Researcher: How can a small helical binder grip a surface where aromatic rings lie among charged side chains and loop backbone? It has to cover greasy patches without stranding polar groups away from water. The target is guanylate kinase from the Patescibacteria group.

Target sequence: MKGKLILVVGPTGSGKGTLLSYLRETEGASYVFPISCTTRAPRPGEKDGGTYYFLTKEEFEKREAAGEFLEWAAYGSNYYGTLKSEILPYIEQGKTVIREVEVQGARQIQTLLSNDDLQIIFIDAGEWADLERRILARASMTEAELLARRKRYEDELTFKGEAARVVANPDGGLEQAKIDFIQAVHELAAQ

Starting minibinder: MAIERLARFYLQNYLQIVENFGDNMEEFEQQGASPEEKREAREQFRRILRLSFARFLRQLRALLQ

A model of the two together, with the target as the first chain:
């Protein structure tokens, strides 16, 4: 039986990384978690093949030109991406692969994988007003910066309708979100 | 994947890249960024566009076989 890729998608601040860490801690042996590539320098204590594979920009661009990335994006001055070799062989072995990506990455993957191989869980951070409060509680922003963030959030919400499952993670809802997320993963993996 | 679906995904990605660049350049103007910082941002923007289009062409070729 062929495996699948489950993408965990949601706005920055939605808690998707926290939910994925929880799954890895509690059920990690049941799933495959790909290692990403980046062009940023490793921080003290980071090793190649741990959290990331660390590439030069030239090497990253050569691999992308050769079609080796399933998805990639630029963030600041650096590239981030997921190699096909971290995902596709495991799907062929009948395994469930779980990966956190941003909407841009998810759209790239949708061009390469069919719905038979790809399932999406969207992490819903709640209404814009709730997210705006969280953003402003952490950092000051200009009106222009906040408007840009709202536009990005609205674009991200258009992706929600493409997801097989939606998991709500409003303020104070993390424990319920963990339960719902685990259930969503179990349901999609069983299909 | 149909050619029309692939083209639609490429257009969405292209528009997002352009919008992100526009937002970054507005931020650079507000912060008083140097001409060198702006040039580097434009060079990176061009490289991202080239890689994105090259990827689209690879996918299109695969569909046409």
């Amino acid at each position: 039986m062929k495996g699948k890729l489950i993408l965990v998608v949601g706005p920055t601040g939605s808690g998707k990384g926290t939910l994925l860490s929880y799954l890895r801690e509690t059920e990690g042996a049941s799933y495959v978690f790909p290692i990403s590539c980046t062009t940023r320098a490793p921080r003290p204590g980071e090793k190649d093949g741990g959290t990331y594979y660390f590439l030069t920009k030239e090497e990253f661009e050569k691999r992308e030109a050769a079609g080796e990335f399933l998805e990639w994006a630029a963030y600041g001055s650096n590239y981030y991406g997921t190699l096909k070799s971290e995902i596709l062989p495991y799907i062929e072995q009948g395994k469930t692969v779980i990966r956190e990506v941003e909407v841009q990455g998810a759209r790239q993957i949708q061009t390469l994988l069919s719905n038979d191989d790809l399932q999406i869980i969207f992490i819903d951070a709640g209404e814009w007003a709730d997210l705006e409060r969280r953003i402003l509680a952490r950092a000051s922003m200009t009106e222009a910066e906040l408007l840009a963030r709202r536009k990005r959030y609205e674009d991200e919400l258009t992706f929600k309708g493409e997801a097989a499952r939606v998991v709500a993670n409003p303020d104070g809802g993390l424990e319920q979100a963990k339960i719902d997320f685990i259930q969503a993963v179990h349901e999609l993996a069983a299909q | 994947m149909a050619i029309e679906r692939l083209a639609r995904f490429y257009l969405q990605n292209y528009l997002q890249i352009v919008e992100n660049f526009g937002d970054n350049m507005e931020e650079f103007e507000q912060q008083g960024a140097s001409p060198e910082e702006k040039r580097e941002a434009r060079e990176q923007f061009r490289r991202i566009l080239r890689l994105s289009f090259a990827r689209f062409l690879r996918q299109l070729r695969a569909l046409l076989q």

Modeller: The structures and binding outcomes here are all computed, with nothing measured. Each variant is built on the best design so far and compared with it.

Researcher: Binder Leu51, in the second helix, rests against target Glu61 and Trp72. Would dropping Leu51Asn from the panel mean missing a better binder?

Modeller: No, predicted binding falls sharply, and no reliable complex emerges. A small polar amide is probably a poor substitute for leucine against a tryptophan ring.

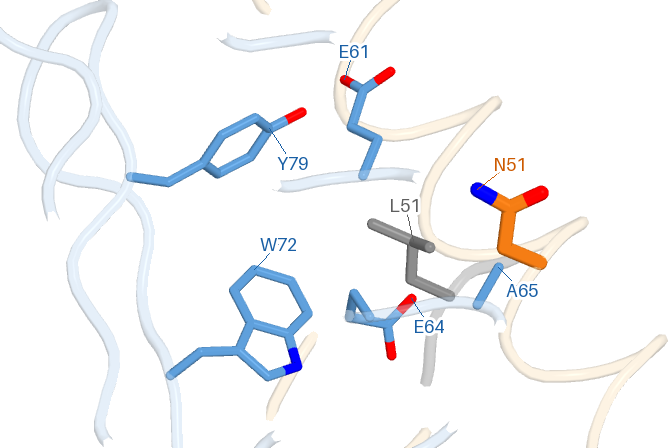
Leu51Asn near target Glu61, Trp72 and Tyr79, with the old side chain gray, the new one orange and target residues blue. Each close-up shows one of several predicted models, with close polar atoms joined by dashes; the text follows the consensus of the predictions, so the two can differ.

Researcher: Binder Glu27, in the first helix, sits near the like-charged target Glu145. What is the net effect of Glu27Met?

Modeller: Essentially none is predicted, so it is not carried forward. Methionine removes the like-charge pairing but finds no lasting contact, suggesting that the repulsion costs little.

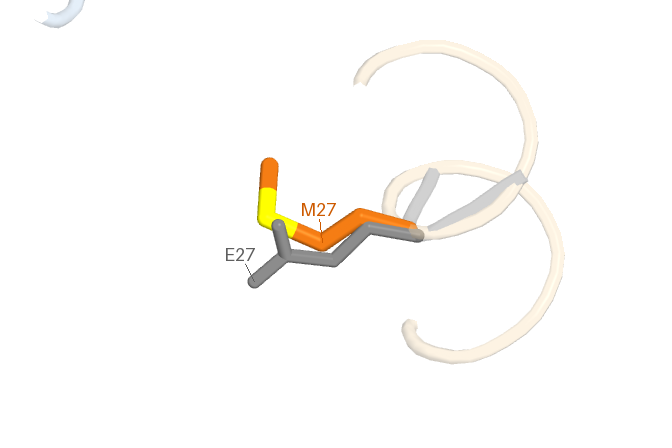
Glu27Met, with the old binder laid onto the new pose and no target residue close enough to draw.

Researcher: Binder Met1 has no regular partner, Gln44 grazes the target around Gly76, and Gln59 hydrogen-bonds to target Thr111 and touches Leu112. Does Met1Ser/Gln44Ser/Gln59Phe bind worse?

Modeller: Yes, far worse in the prediction, with no trustworthy pose. Losing the Gln59 hydrogen bond may matter, but the mutations cannot be separated.

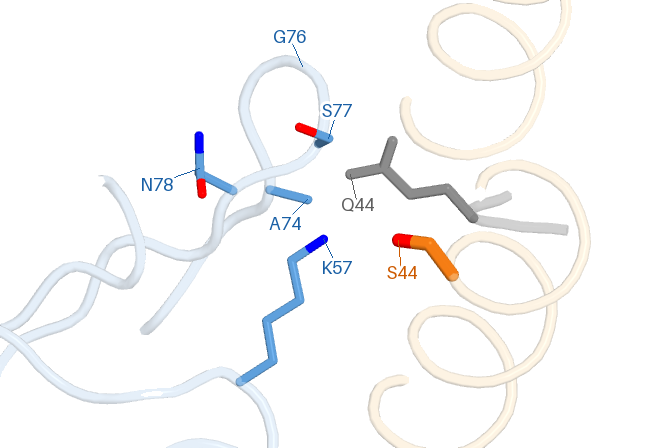
Gln44Ser beside target Lys57, Gly76 and Ser77.

Researcher: Binder Arg55 forms a salt bridge with target Glu64 and hydrogen-bonds to the backbone of Phe69 and Leu70. Is Arg55Val a help, a hindrance or neither?

Modeller: A severe hindrance to predicted binding, leaving the placement uncertain. Valine lacks the reach, charge and hydrogen-bond donors that seem to anchor the second helix.

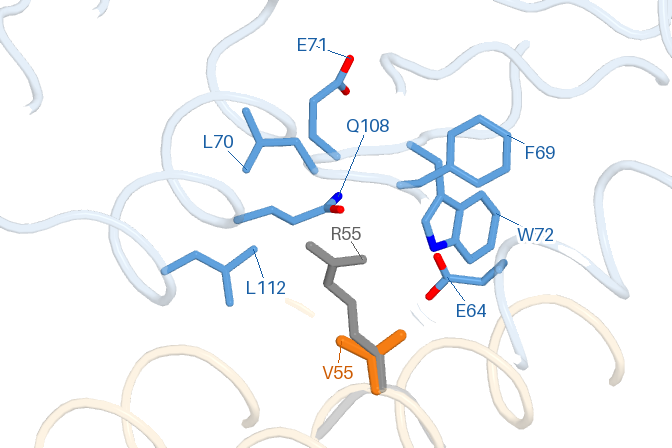
Arg55Val laid onto the earlier pose, near target Glu64, Phe69 and Leu70.

Researcher: Binder Phe9, in the first helix, lies against target Gln110 and Thr111. Phe9Ile: keep or toss?

Modeller: Keep; predicted binding improves, making this the best design so far. Ile9 contacts target Arg107 and Thr111, and the pose shifts. Binder Gln16 now meets target Gln104, while binder Asn20 and Asn24 reach Gly76. The smaller side chain may let the helix settle more closely.

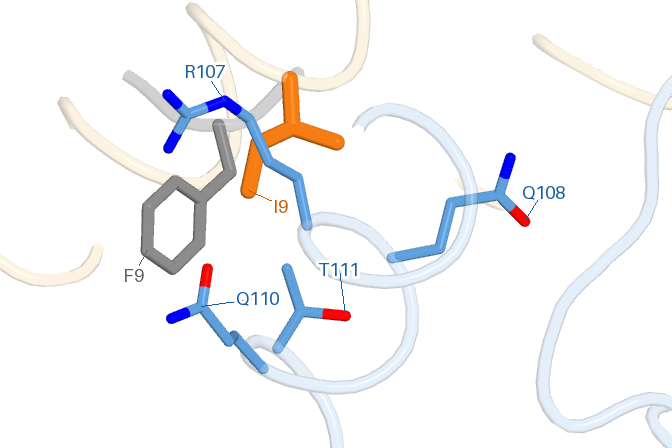
Phe9Ile beside target Arg107, Gln110 and Thr111.

Researcher: Binder Asn20 now touches target Tyr75 and hydrogen-bonds to the Gly76 backbone. Would skipping Asn20Ile mean missing a better binder?

Modeller: No, modelled binding declines. Ile20 makes no stable contact, and binder Asn24 stops packing against target Gly76. The missing side-chain hydrogen bond is a likely cause.

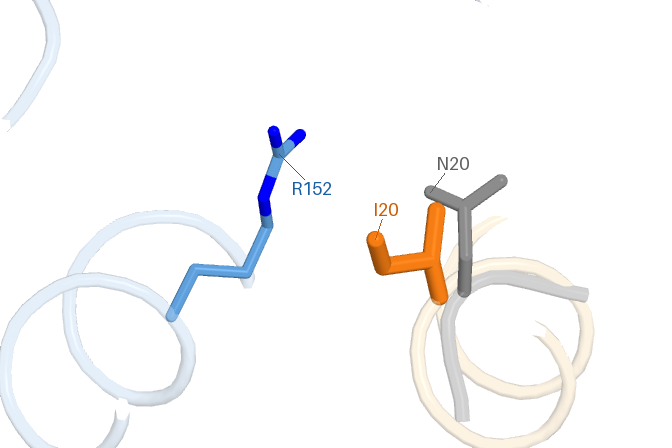
Asn20Ile near target Arg152, with the old binder laid onto the new pose.

Researcher: Binder Arg5 hydrogen-bonds to target Gln110 and pairs with Glu162, though it also sits near Arg107. Binder Gln12 brushes that arginine, and Leu51 contacts target Glu61, Glu64, Ala65 and Trp72. What is the net effect of Arg5Phe/Gln12Leu/Leu51Glu?

Modeller: A large predicted loss, without a credible pose. A carboxylate among target glutamates is an obvious suspect, though the other mutations may contribute.

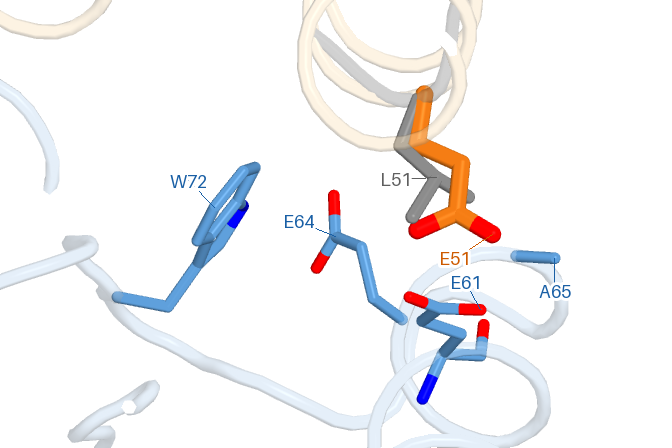
Leu51Glu laid onto the earlier pose, near target Glu61, Glu64 and Trp72.

Researcher: Binder Phe28 skims target Ser77, Ile48 nestles against target Trp72 and Tyr79, and Arg55 holds its salt bridge and backbone bonds. Is Phe28Tyr/Ile48Tyr/Arg55Asn worse at binding?

Modeller: Yes, it is predicted to be much worse, and no dependable complex forms. Losing Arg55 could suffice, as the valine result suggests. Tyr48 might also crowd the target's rings, but its effect is not isolated.

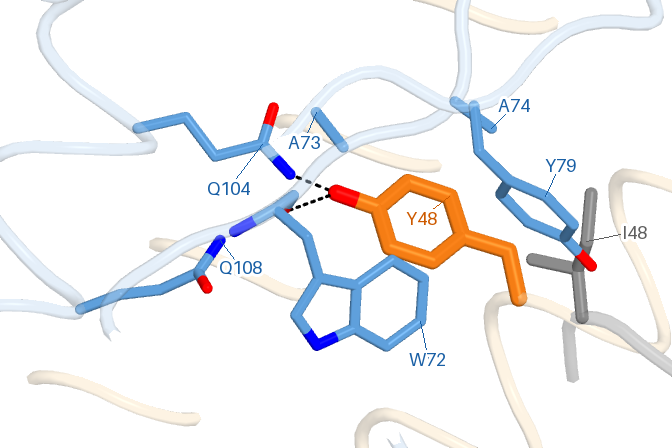
Ile48Tyr beside target Trp72, Ala74 and Tyr79.

Researcher: Back to binder Asn20, against target Tyr75 and Gly76. What is your verdict on Asn20Thr?

Modeller: A hindrance, by prediction. Thr20 has no persistent partner, and binder Gln16 and Asn24 lose packing contacts. Polarity alone seems insufficient: threonine, like isoleucine, branches close to the backbone and lacks asparagine's amide.

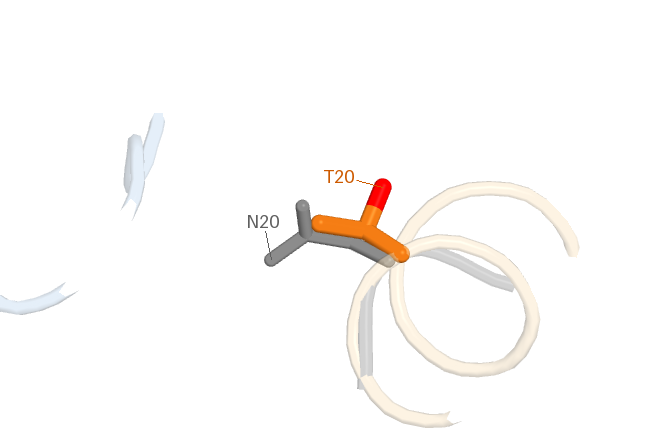
Asn20Thr, with the old binder laid onto the new pose and no target residue within drawing range.

Researcher: Binder Leu6, early in the first helix, leans on target Thr111. Leu6Phe: keep or toss?

Modeller: Either, as predicted binding is about the same; Leu6 stays. Phenylalanine touches the same threonine, so the extra bulk apparently adds little.

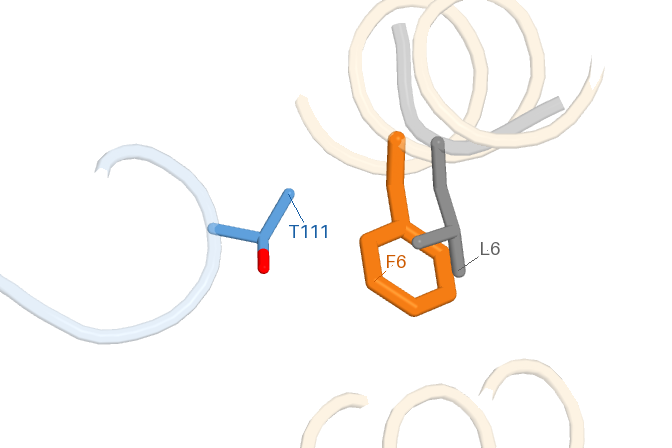
Leu6Phe beside target Thr111.

Researcher: Binder Arg47, in the second helix, forms a salt bridge with target Glu61. Would leaving out Arg47Ala mean missing an improvement?

Modeller: No, predicted binding weakens. Alanine only grazes target Glu61 and Tyr79. The lost charge pair probably explains it, though this arginine appears less critical than Arg55.

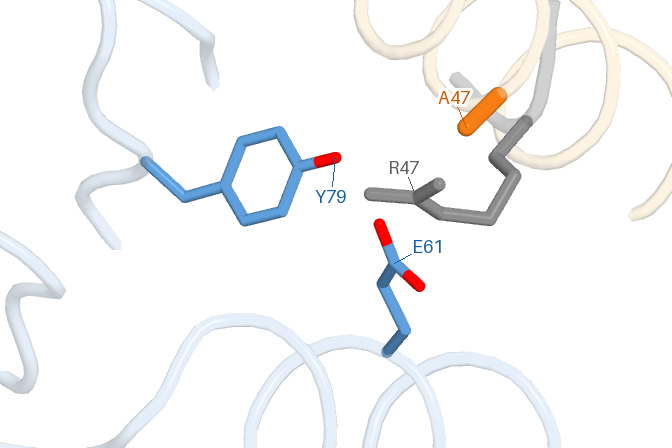
Arg47Ala near target Glu61 and Tyr79.

Researcher: Binder Ser52, in the same helix, lightly touches target Trp72. What is the net effect of Ser52Gly?

Modeller: A net loss in computed binding. Glycine still brushes the ring, but binder Gln16, Asn20 and Asn24 lose contacts. The local contact does not explain this; glycine's flexibility may loosen the helix.

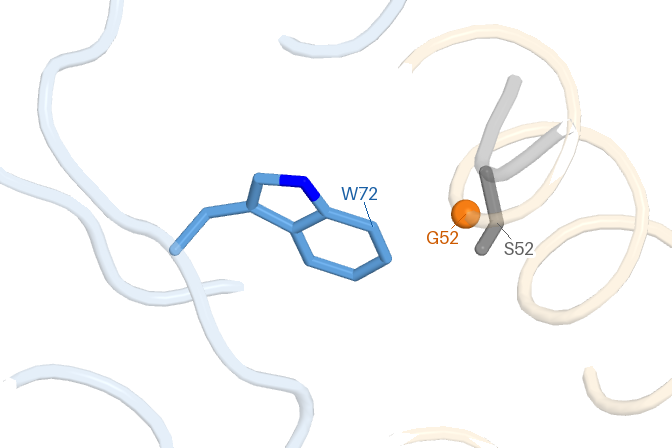
Ser52Gly beside target Trp72.

Researcher: Binder Asn13, midway along the first helix, just reaches target Gln104 and Gln108. Does Asn13Pro bind worse?

Modeller: Yes, in the prediction. Pro13 only skims target Gln104, and binder Gln16, Asn20 and Asn24 again lose contacts, despite new packing elsewhere. Proline lacks a backbone NH and may distort the helix carrying them.

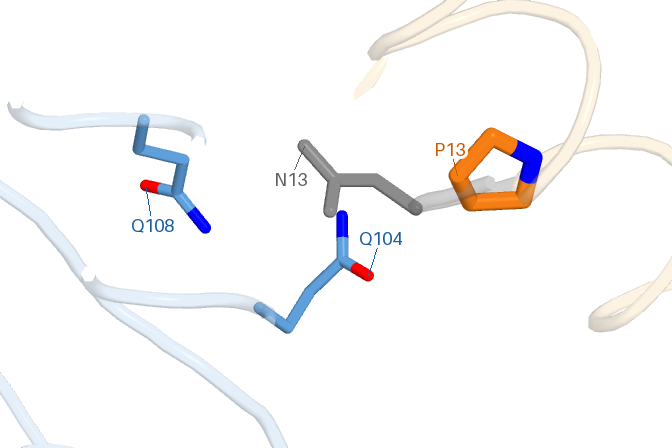
Asn13Pro near target Gln104 and Gln108.

Researcher: Binder Asn13 borders those glutamines, Asn20 bonds to target Gly76, and Arg55 engages target Glu64, Phe69 and Leu70. Does Asn13Ser/Asn20Thr/Arg55Ile help, hinder or neither?

Modeller: It greatly hinders predicted binding, and the pose is unresolved. Asn20Thr is unfavorable alone, and removing Arg55 probably compounds that. The part played by Ser13 is unknown.

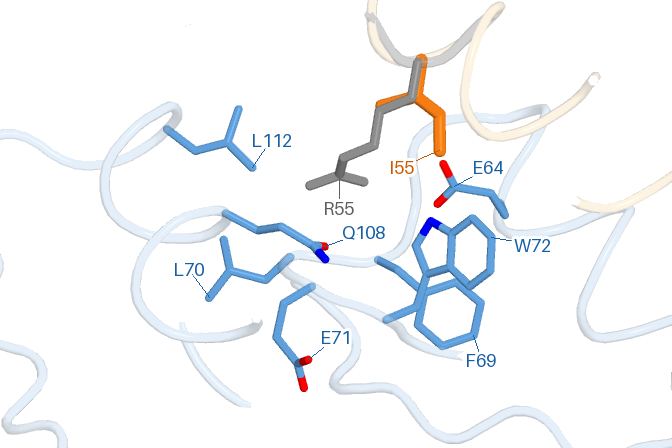
Arg55Ile laid onto the earlier pose, near target Glu64, Phe69 and Leu70.

Researcher: Toward the end of the first helix, binder Asp23 has no regular partner, Asn24 hydrogen-bonds to the target's Gly76 backbone, and Phe28 grazes target Ser77. Asp23Phe/Asn24Ser/Phe28Tyr: keep or toss?

Modeller: Keep; binding is predicted to improve, and this becomes the best design so far. Phe23 lies against target Glu145 and Ala148, while Ser24 and Tyr28 make no lasting contact. Binder Arg47 gains a salt bridge to target Glu58, though binder Leu6, Ile9 and Gln16 lose some packing. The new ring contact is a plausible contributor, but no variant isolates it.

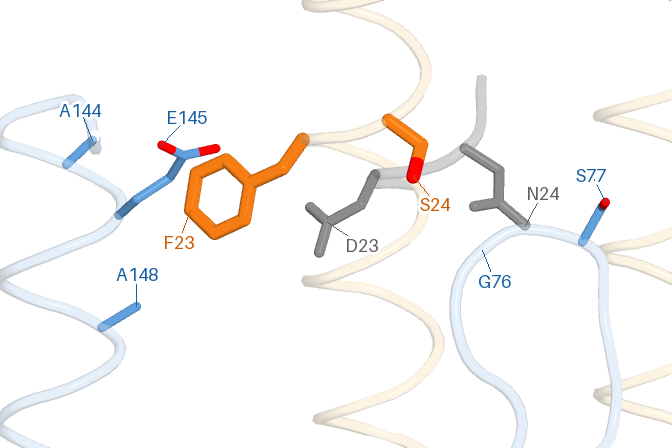
Asp23Phe/Asn24Ser near target Gly76, Ser77, Glu145 and Ala148.

Researcher: That leaves binder Ser24 without a steady partner. Would dropping Ser24His mean missing a better binder?

Modeller: Yes, it is predicted to bind better and becomes the best design so far. His24 rests on target Gly76, binder Asn20 regains target Tyr75 and its Gly76 hydrogen bond, and binder Gln16 returns to target Gln104. Glycine leaves its backbone exposed, and histidine's ring probably spans a gap that serine cannot.

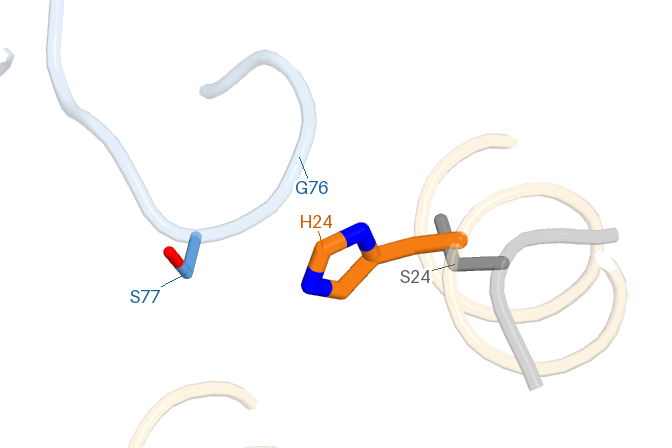
Ser24His beside target Gly76 and Ser77.

Researcher: Binder Arg5 hydrogen-bonds to target Gln110, Asn20 holds target Tyr75 and Gly76, and Arg58 binds target Glu64 through both side chain and backbone. What is the net effect of Arg5Thr/Asn20Trp/Arg58Asn?

Modeller: A net loss in predicted binding. Trp20 touches target Tyr75 without the Gly76 hydrogen bond, and Thr5 and Asn58 make no steady contact. Any of those lost polar interactions could contribute.

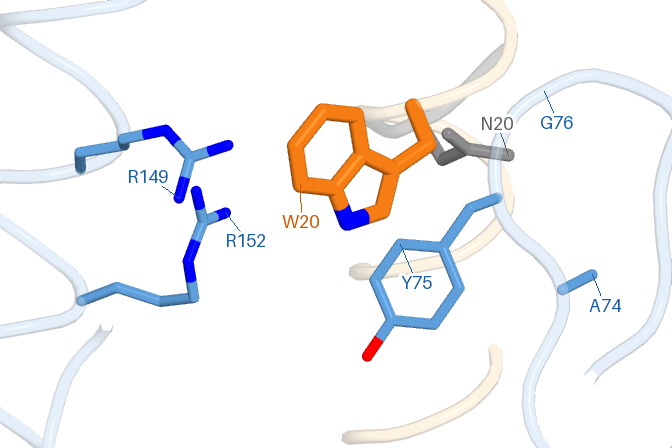
Asn20Trp near target Tyr75, Gly76 and Arg152.

Researcher: Which design is best overall?

Modeller: The one carrying Phe9Ile/Asp23Phe/Asn24His/Phe28Tyr. It is predicted to bind far better than the start, with a confidently modelled interface.

Final sequence: MAIERLARIYLQNYLQIVENFGFHMEEYEQQGASPEEKREAREQFRRILRLSFARFLRQLRALLQ

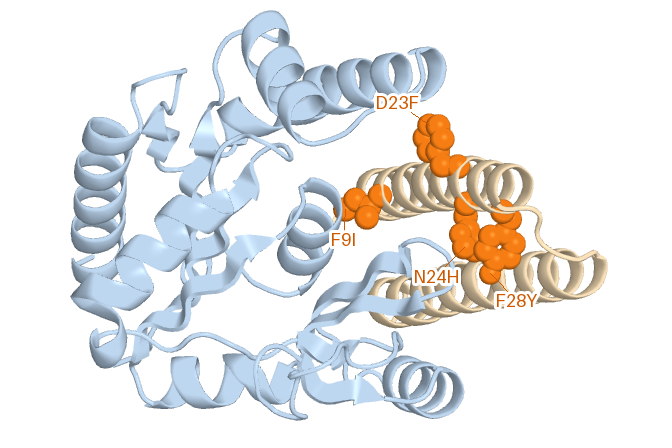
The final complex, with the target pale blue, the binder pale orange and side chains that differ from the start as orange spheres.

Researcher: What does this target want from a binder?

Modeller: On the binder's second helix, the predictions favor a nonpolar center flanked by long, positive side chains. Leu51 and Ile48 cover target Trp72 and Tyr79. Arg55 ties target Glu64 to the Phe69 and Leu70 backbone, and Arg47 pairs with target Glu61. Binder Arg58, Gln44 and Gln59 add polar contacts, though none is tested alone.

On the first helix, they favor isoleucine over phenylalanine at binder position 9, beside target Arg107, and Asn20 and His24 against target Gly76. Binder Phe23 against target Glu145 looks useful, but is supported only in combination.

They argue against a polar residue at binder position 51, shortening Arg55 or Arg47, replacing the Asn20 amide, and putting proline at 13 or glycine at 52, inside the helices.